Client: How does a nanobody grip a site that mixes exposed strand backbone, polar side chains and greasy patches beside a helix? The target is a DUF4312 family protein from Bacillota.

Target sequence: MYKELKHTLSLRGTGESKERAFNDVFSQIKPLVAKTFSNIVLQIEPQEVEVVSAIETSYTEKFLGILFPRKRIRYDIAVNITVRLRMIDMTEIQFEKRNEELSTVQRVLRMQ

Starting nanobody: QVKLEESGGGLVQAGGSLRLSCAASERTDSILLMAWFRQAPGAEREFVAVIIWLGGRTYYADSVKGRFTISRDNAKVTVYLQMNNLKREDTAVYFCAVAGPTISMDSPKFYDYWGQGTQVTVSS

Modelled complex:
Amino acid sequence: MYKELKHTLSLRGTGESKERAFNDVFSQIKPLVAKTFSNIVLQIEPQEVEVVSAIETSYTEKFLGILFPRKRIRYDIAVNITVRLRMIDMTEIQFEKRNEELSTVQRVLRMQ
Amino acid sequence: QVKLEESGGGLVQAGGSLRLSCAASERTDSILLMAWFRQAPGAEREFVAVIIWLGGRTYYADSVKGRFTISRDNAKVTVYLQMNNLKREDTAVYFCAVAGPTISMDSPKFYDYWGQGTQVTVSS
Repeated sequence: MYKELKHTLSLRGTGESKERAFNDVFSQIKPLVAKTFSNIVLQIEPQEVEVVSAIETSYTEKFLGILFPRKRIRYDIAVNITVRLRMIDMTEIQFEKRNEELSTVQRVLRMQ
Repeated sequence: QVKLEESGGGLVQAGGSLRLSCAASERTDSILLMAWFRQAPGAEREFVAVIIWLGGRTYYADSVKGRFTISRDNAKVTVYLQMNNLKREDTAVYFCAVAGPTISMDSPKFYDYWGQGTQVTVSS
């Protein structure tokens, strides 16, 4: 049976650019939904994206701890994403139970 | 694996205050949410408050807004729940919970780790 569910996911992303931090967030949506629901997920439709926190952290990195200091930047974001999930609830599907042993082979042998 | 230890529960008169604490065993970027839930006898666990660790944004159940404050210790993975103007309906076992990525911040089934709970009893 077809179902539509609406959820607001909470996710965290990180990266050395703003784009990488957002891509890190979005890459987690499908696995999180798949891990959480046993239903068949047909579609995940983002409806609203709220950036709850966005932090740019600067730090100095030294090669071997003492050489060639370099400025590095890390972006961390927390995001709430409202999605509409379109799913099939398999618990409402009645499967006809069958047992297939070597019956096809037995039929062929018996015809001889 | 995260272990959570709650403390600060007890018996208090209506109108009084209590402060709950929850310490996590692990300092990791995998923790996104630290939350408080509560469960009265015979009821389902109910969302109380949550703090989003990155940046400190907080959310509250309507029933506790203005009375309860969730906060954190920036130096430790520790969250607090300051409960003011307590009412009889606040009587419950209070649980601390943590999650990383989650489907819903206010649903107990989407939290990864739980504390043992601490009893809060509000007498009239």

Consultant: It has to pair hydrogen-bonding groups while covering nonpolar surface, since burying a polar group without a partner costs energy. All structures and effects here are computed, by comparing predicted interfaces, and none is measured. Numbering runs sequentially along each chain, with no antibody scheme. Each variant is compared with the current lead, initially the starting nanobody.

Client: Take binder Met105 to Leu, in CDR3. The methionine only grazes target Ser10 and Asn80.

Consultant: Predicted affinity falls sharply, and no reliable binding arrangement emerges. Such faint contacts don't explain the loss. Branched leucine may support the loop's shape less well than flexible methionine.

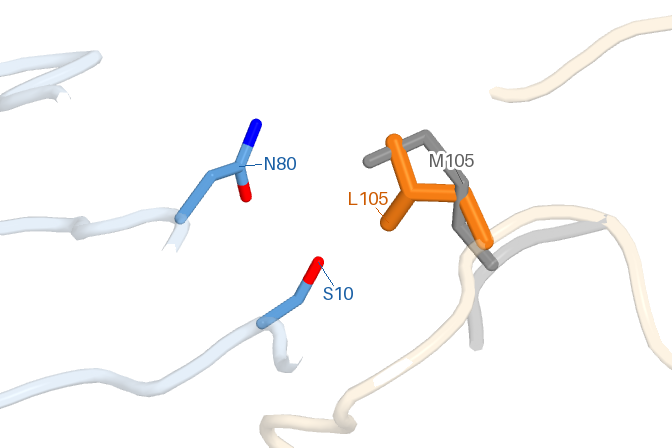
Met105 to Leu, overlaid on the earlier pose near target Ser10 and Asn80, with the old side chain gray, the new one orange and target residues blue. Dashes in these pictures mark polar contacts in a single prediction; the discussion ignores those that don't recur across predictions.

Client: In CDR1, binder Leu33 rests against target Ser10. What about Leu33 to Tyr?

Consultant: The predicted effect is strongly negative, with the complex too uncertain to assign contacts. A large ring plausibly needs more room than there is beside this strand.

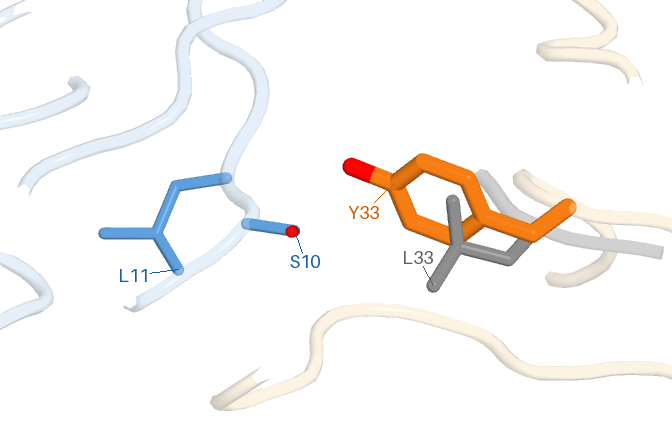
Leu33 to Tyr, shown with target Ser10 and Leu11.

Client: Next door, binder Leu32 lies against target Ser10, Leu11 and Arg12. How does Leu32 to Glu fare?

Consultant: Predicted affinity falls a long way, and the nanobody finds no convincing placement. Although the target's Arg12 could in principle pair with an acid, the likelier result is a charge stripped of water against its Leu11.

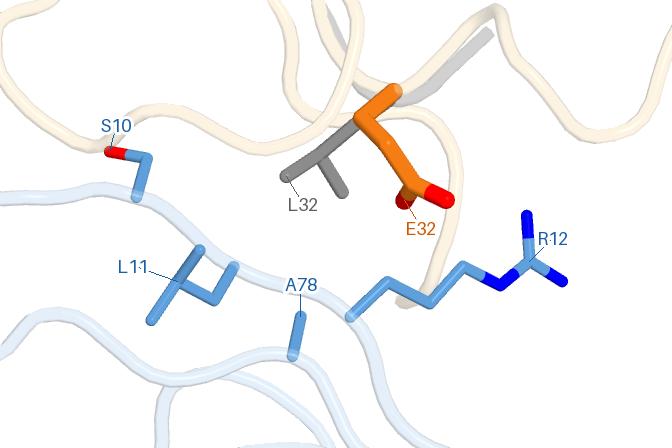
Leu32 to Glu, overlaid on the earlier pose with target Ser10, Leu11, Arg12 and Ala78.

Client: Binder Ile103, in CDR3, nestles among target His7, Leu9, Leu32, Val33, Thr36 and Phe37. What does Ile103 to Tyr do?

Consultant: It has a large negative predicted effect, leaving no dependable model of the complex. This mostly nonpolar pocket between strand and helix is probably too tight for tyrosine.

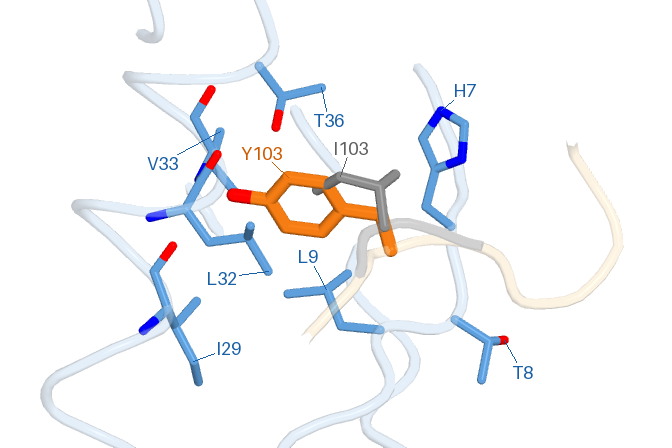
Ile103 to Tyr, overlaid on the earlier pose with target His7, Thr8, Leu9, Ile29, Leu32, Val33 and Thr36.

Client: In CDR2, binder Leu54 makes a backbone hydrogen bond to target Ser53 and lies across Ser53, Ile55, Asp76, Ile77 and Ala78. What happens with Leu54 to Ser?

Consultant: Predicted affinity falls steeply, and the docking becomes uncertain. Serine has the same backbone groups, so the likely problem is that its small polar side chain leaves the patch uncovered.

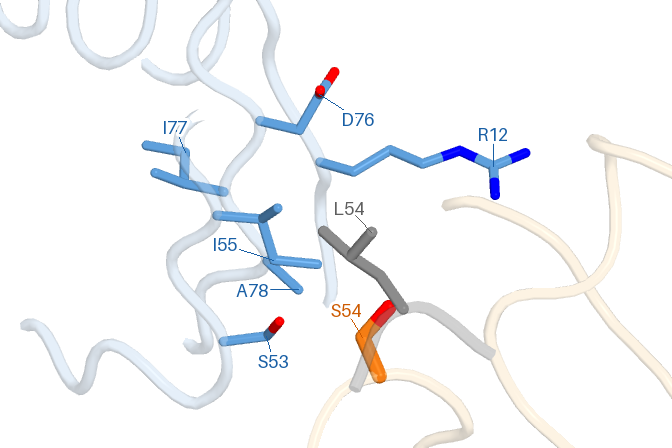
Leu54 to Ser, with target Arg12, Ser53, Ile55, Asp76, Ile77 and Ala78.

Client: And Leu54 to Tyr, on that same patch?

Consultant: The predicted effect is again heavily negative, without a trustworthy pose. With both a smaller and a larger residue faring badly, the patch seems to suit leucine's size and aliphatic shape.

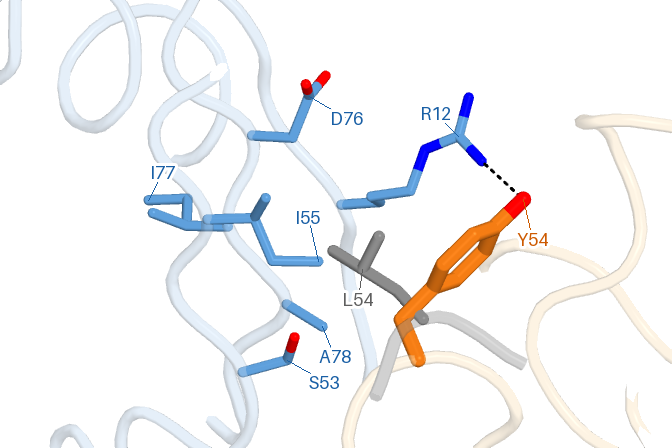
Leu54 to Tyr, with target Arg12, Ser53, Ile55, Asp76, Ile77 and Ala78.

Client: Binder Asp29, in CDR1, has a backbone hydrogen bond to target Arg12. What of Asp29 to Glu?

Consultant: Predicted affinity is essentially unchanged, so the current lead keeps aspartate. Glutamate only brushes the target's Arg12, which suggests the original hydrogen bond contributes little.

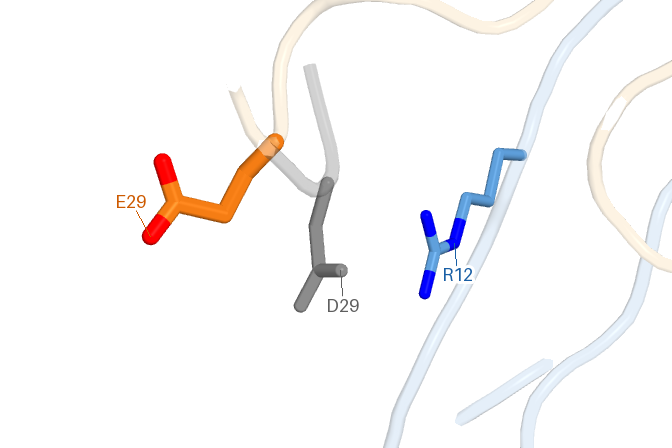
Asp29 to Glu, beside target Arg12.

Client: Back to binder Leu32, on target Ser10, Leu11 and Arg12. What about Leu32 to Val?

Consultant: Predicted affinity rises, and this variant becomes the current lead. Valine keeps contact with the target's Ser10 and Leu11 but not Arg12, and binder Asp29 also loses its hydrogen bond to that arginine. Lost contacts don't explain a gain. Perhaps a compact side chain, nonpolar where glutamate is charged, sits more easily against the strand.

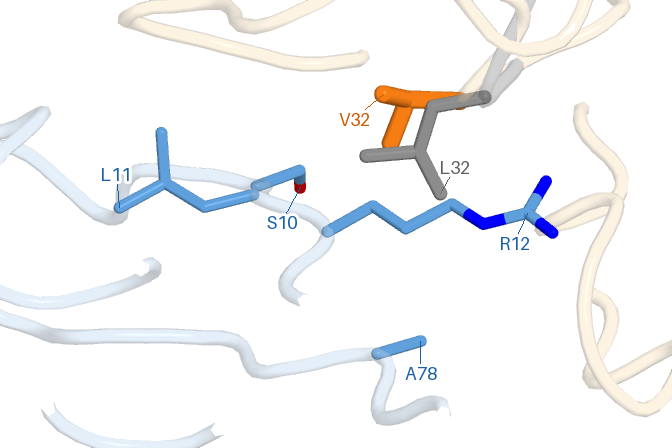
Leu32 to Val, with target Ser10, Leu11, Arg12 and Ala78.

Client: With Val32 in place, consider binder Leu33 to His, where leucine touches target Ser10.

Consultant: The predicted effect is severely negative, and no clear binding mode remains. Histidine and tyrosine both bring flat rings with polar groups, so this spot probably prefers an aliphatic side chain.

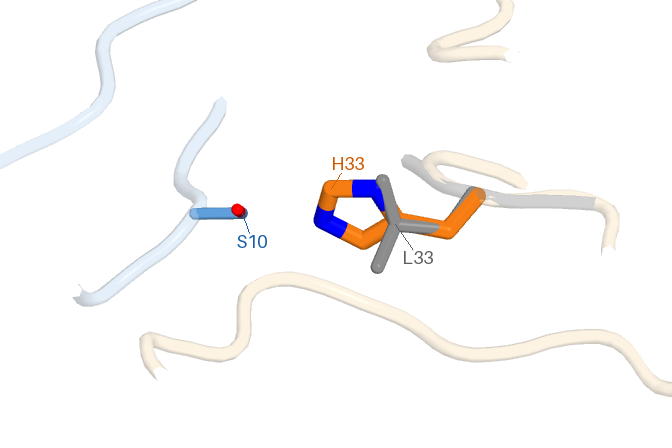
Leu33 to His, overlaid on the earlier pose beside target Ser10.

Client: What about binder Ile103 to Asp, where isoleucine fills the pocket by target Leu9, Leu32 and Phe37?

Consultant: Predicted affinity falls drastically, with no credible placement on the target. Aspartate is small enough, but burying its charge among hydrocarbon side chains is likely to be costly.

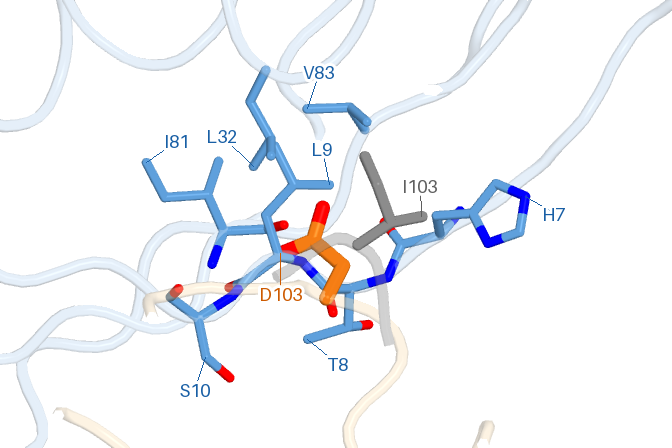
Ile103 to Asp, overlaid on the earlier pose with target His7, Thr8, Leu9, Ser10, Leu32, Ile81 and Val83.

Client: Binder Tyr59, in CDR2, hydrogen-bonds to target Asn80. How does Tyr59 to Glu turn out?

Consultant: Here the predicted effect is very negative, and the pose is unresolved. Glutamate is shorter and may not reach the target's Asn80. It would also put negative charge near target Glu50.

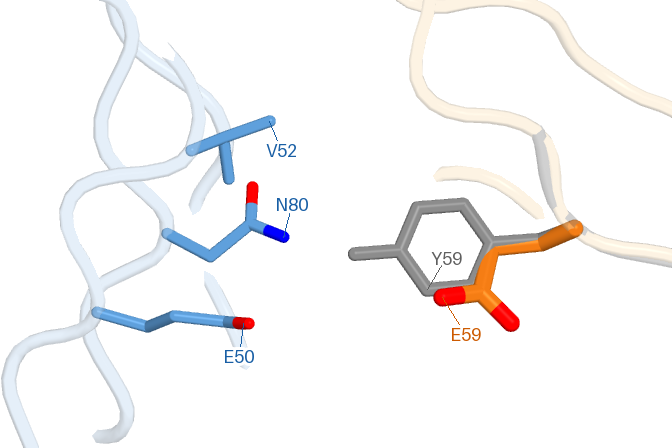
Tyr59 to Glu, overlaid on the earlier pose with target Glu50, Val52 and Asn80.

Client: Nearby, binder Arg57 forms a salt bridge with target Glu50 and leans on Val52. And Arg57 to Asn?

Consultant: Predicted affinity falls, though less than for the previous replacement. Asparagine still touches the target's Val52, but the salt bridge is gone, and binder Thr102 stops packing against target Ser10. The missing charge pair is the likeliest cause.

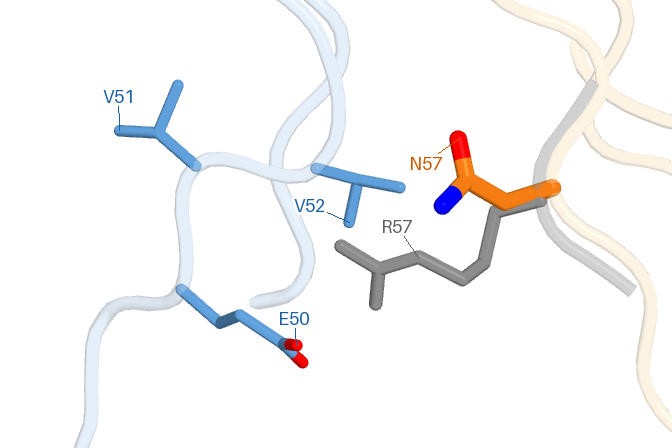
Arg57 to Asn, with target Glu50, Val51 and Val52.

Client: Binder Gly55, also in CDR2, makes only a glancing contact with target Ser53. What comes of Gly55 to Met?

Consultant: A large fall in predicted affinity, with no well-defined complex. The original contact says little about why. Glycine may allow a turn that other residues resist, or there may be no room for a side chain.

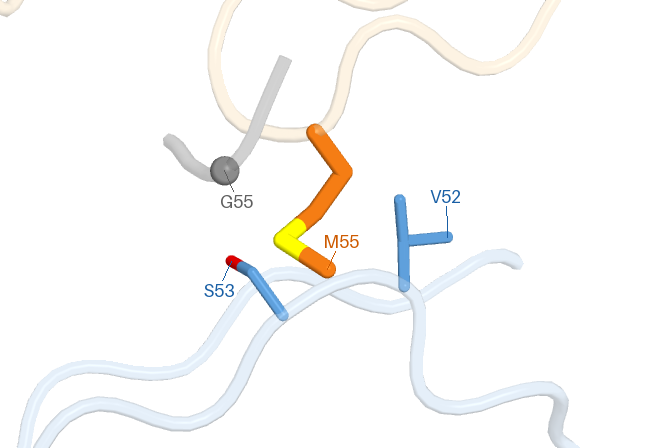
Gly55 to Met, with target Val52 and Ser53.

Client: Returning to binder Tyr59 and its hydrogen bond to target Asn80, what about Tyr59 to Gln?

Consultant: The predicted effect is strongly negative, and the nanobody's position is again in doubt. Glutamine is neutral, so charge alone is unlikely to explain the glutamate result. Both lack tyrosine's reach and rigid ring, which may be what matters.

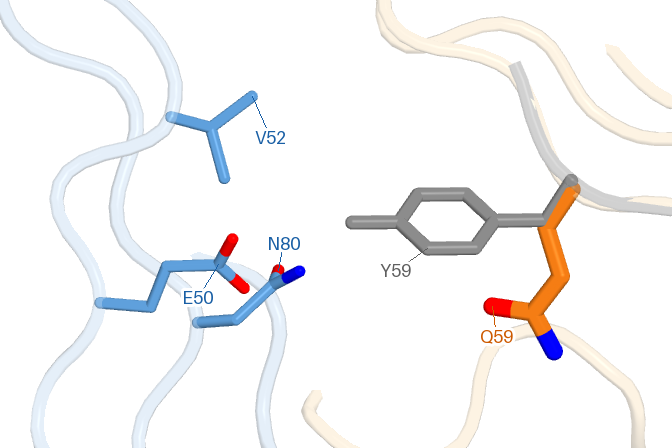
Tyr59 to Gln, overlaid on the earlier pose with target Glu50, Val52 and Asn80.

Client: Binder Phe110, in CDR3, sits against Thr36 on the target's helix. What does Phe110 to Tyr do?

Consultant: The predicted effect is neutral, and phenylalanine stays. Tyrosine keeps the contact with target Thr36, while binder Thr102 loses its packing on target Ser10. The ring appears to do the work, with the hydroxyl adding little.

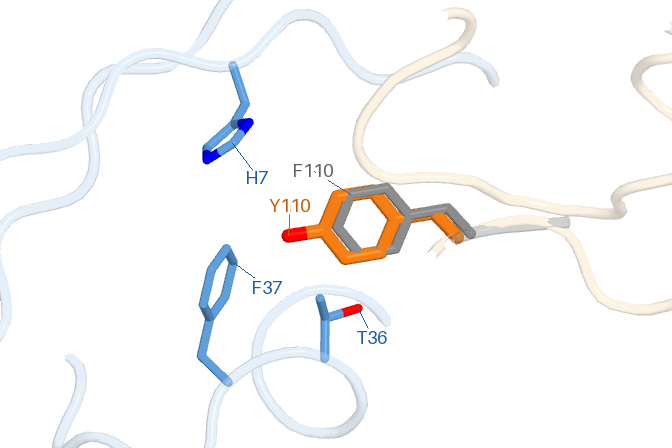
Phe110 to Tyr, with target His7, Thr36 and Phe37.

Client: How about binder Ile103 to Val? Isoleucine touches target His7, Leu9, Leu32, Val33, Thr36 and Phe37.

Consultant: Predicted affinity rises, making this the current lead. Valine keeps all those contacts except target Val33 and gains a backbone hydrogen bond to His7, although binder Thr102 no longer packs on target Ser10. Unlike tyrosine or aspartate, valine is both compact and nonpolar, and one carbon fewer than isoleucine may let the loop settle closer to the strand.

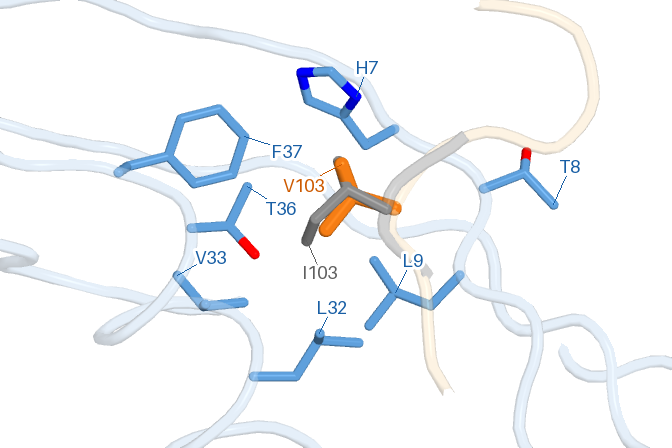
Ile103 to Val, with target His7, Thr8, Leu9, Leu32, Val33, Thr36 and Phe37.

Client: Which design is best overall?

Consultant: The one carrying both Leu32 to Val and Ile103 to Val. Its predicted affinity is far above the starting nanobody's, though the modelled interface is only moderately certain and real binding is unknown.

Final nanobody: QVKLEESGGGLVQAGGSLRLSCAASERTDSIVLMAWFRQAPGAEREFVAVIIWLGGRTYYADSVKGRFTISRDNAKVTVYLQMNNLKREDTAVYFCAVAGPTVSMDSPKFYDYWGQGTQVTVSS

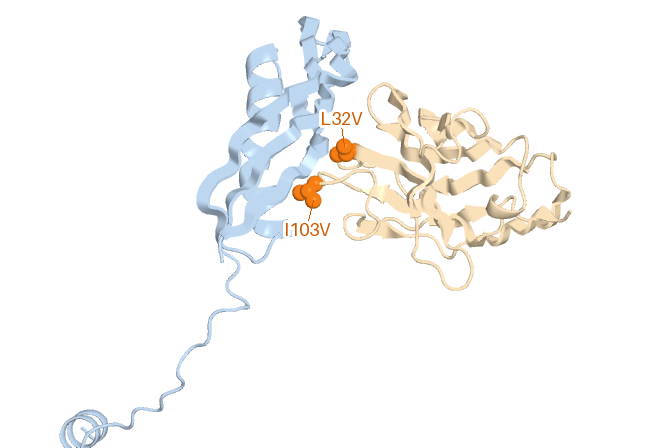
The whole final complex, with the target pale blue, the binder pale orange and the side chains that differ from the start as orange spheres.

Client: So what does this target want from a binder?

Consultant: The predictions favor compact nonpolar side chains along the target strand from His7 to Leu11. Binder Val103 occupies the pocket between that strand and the helix, while binder Val32 and Leu33 cover target Ser10, with the valine also reaching Leu11. Binder Thr102 pairs backbone to backbone with target Ser10, and binder Pro101 touches target Leu11 and Leu32, though neither of these binder positions is varied here. At binder position 110, either phenylalanine or tyrosine serves against target Thr36.

On the neighboring strands, the predictions favor binder Leu54 over the patch around target Ile55 and Ala78, and binder Tyr59 reaching target Asn80. They also favor a positive charge at binder Arg57, which in the final model pairs with target Glu50 and hydrogen-bonds to the backbone of Val52.

They argue against acids at binder positions 32 and 103, polar rings at 33, 54 and 103, serine at 54, and shorter polar residues at 57 and 59. Binder Gly55 and Met105 also look best left alone, however little of the target they touch.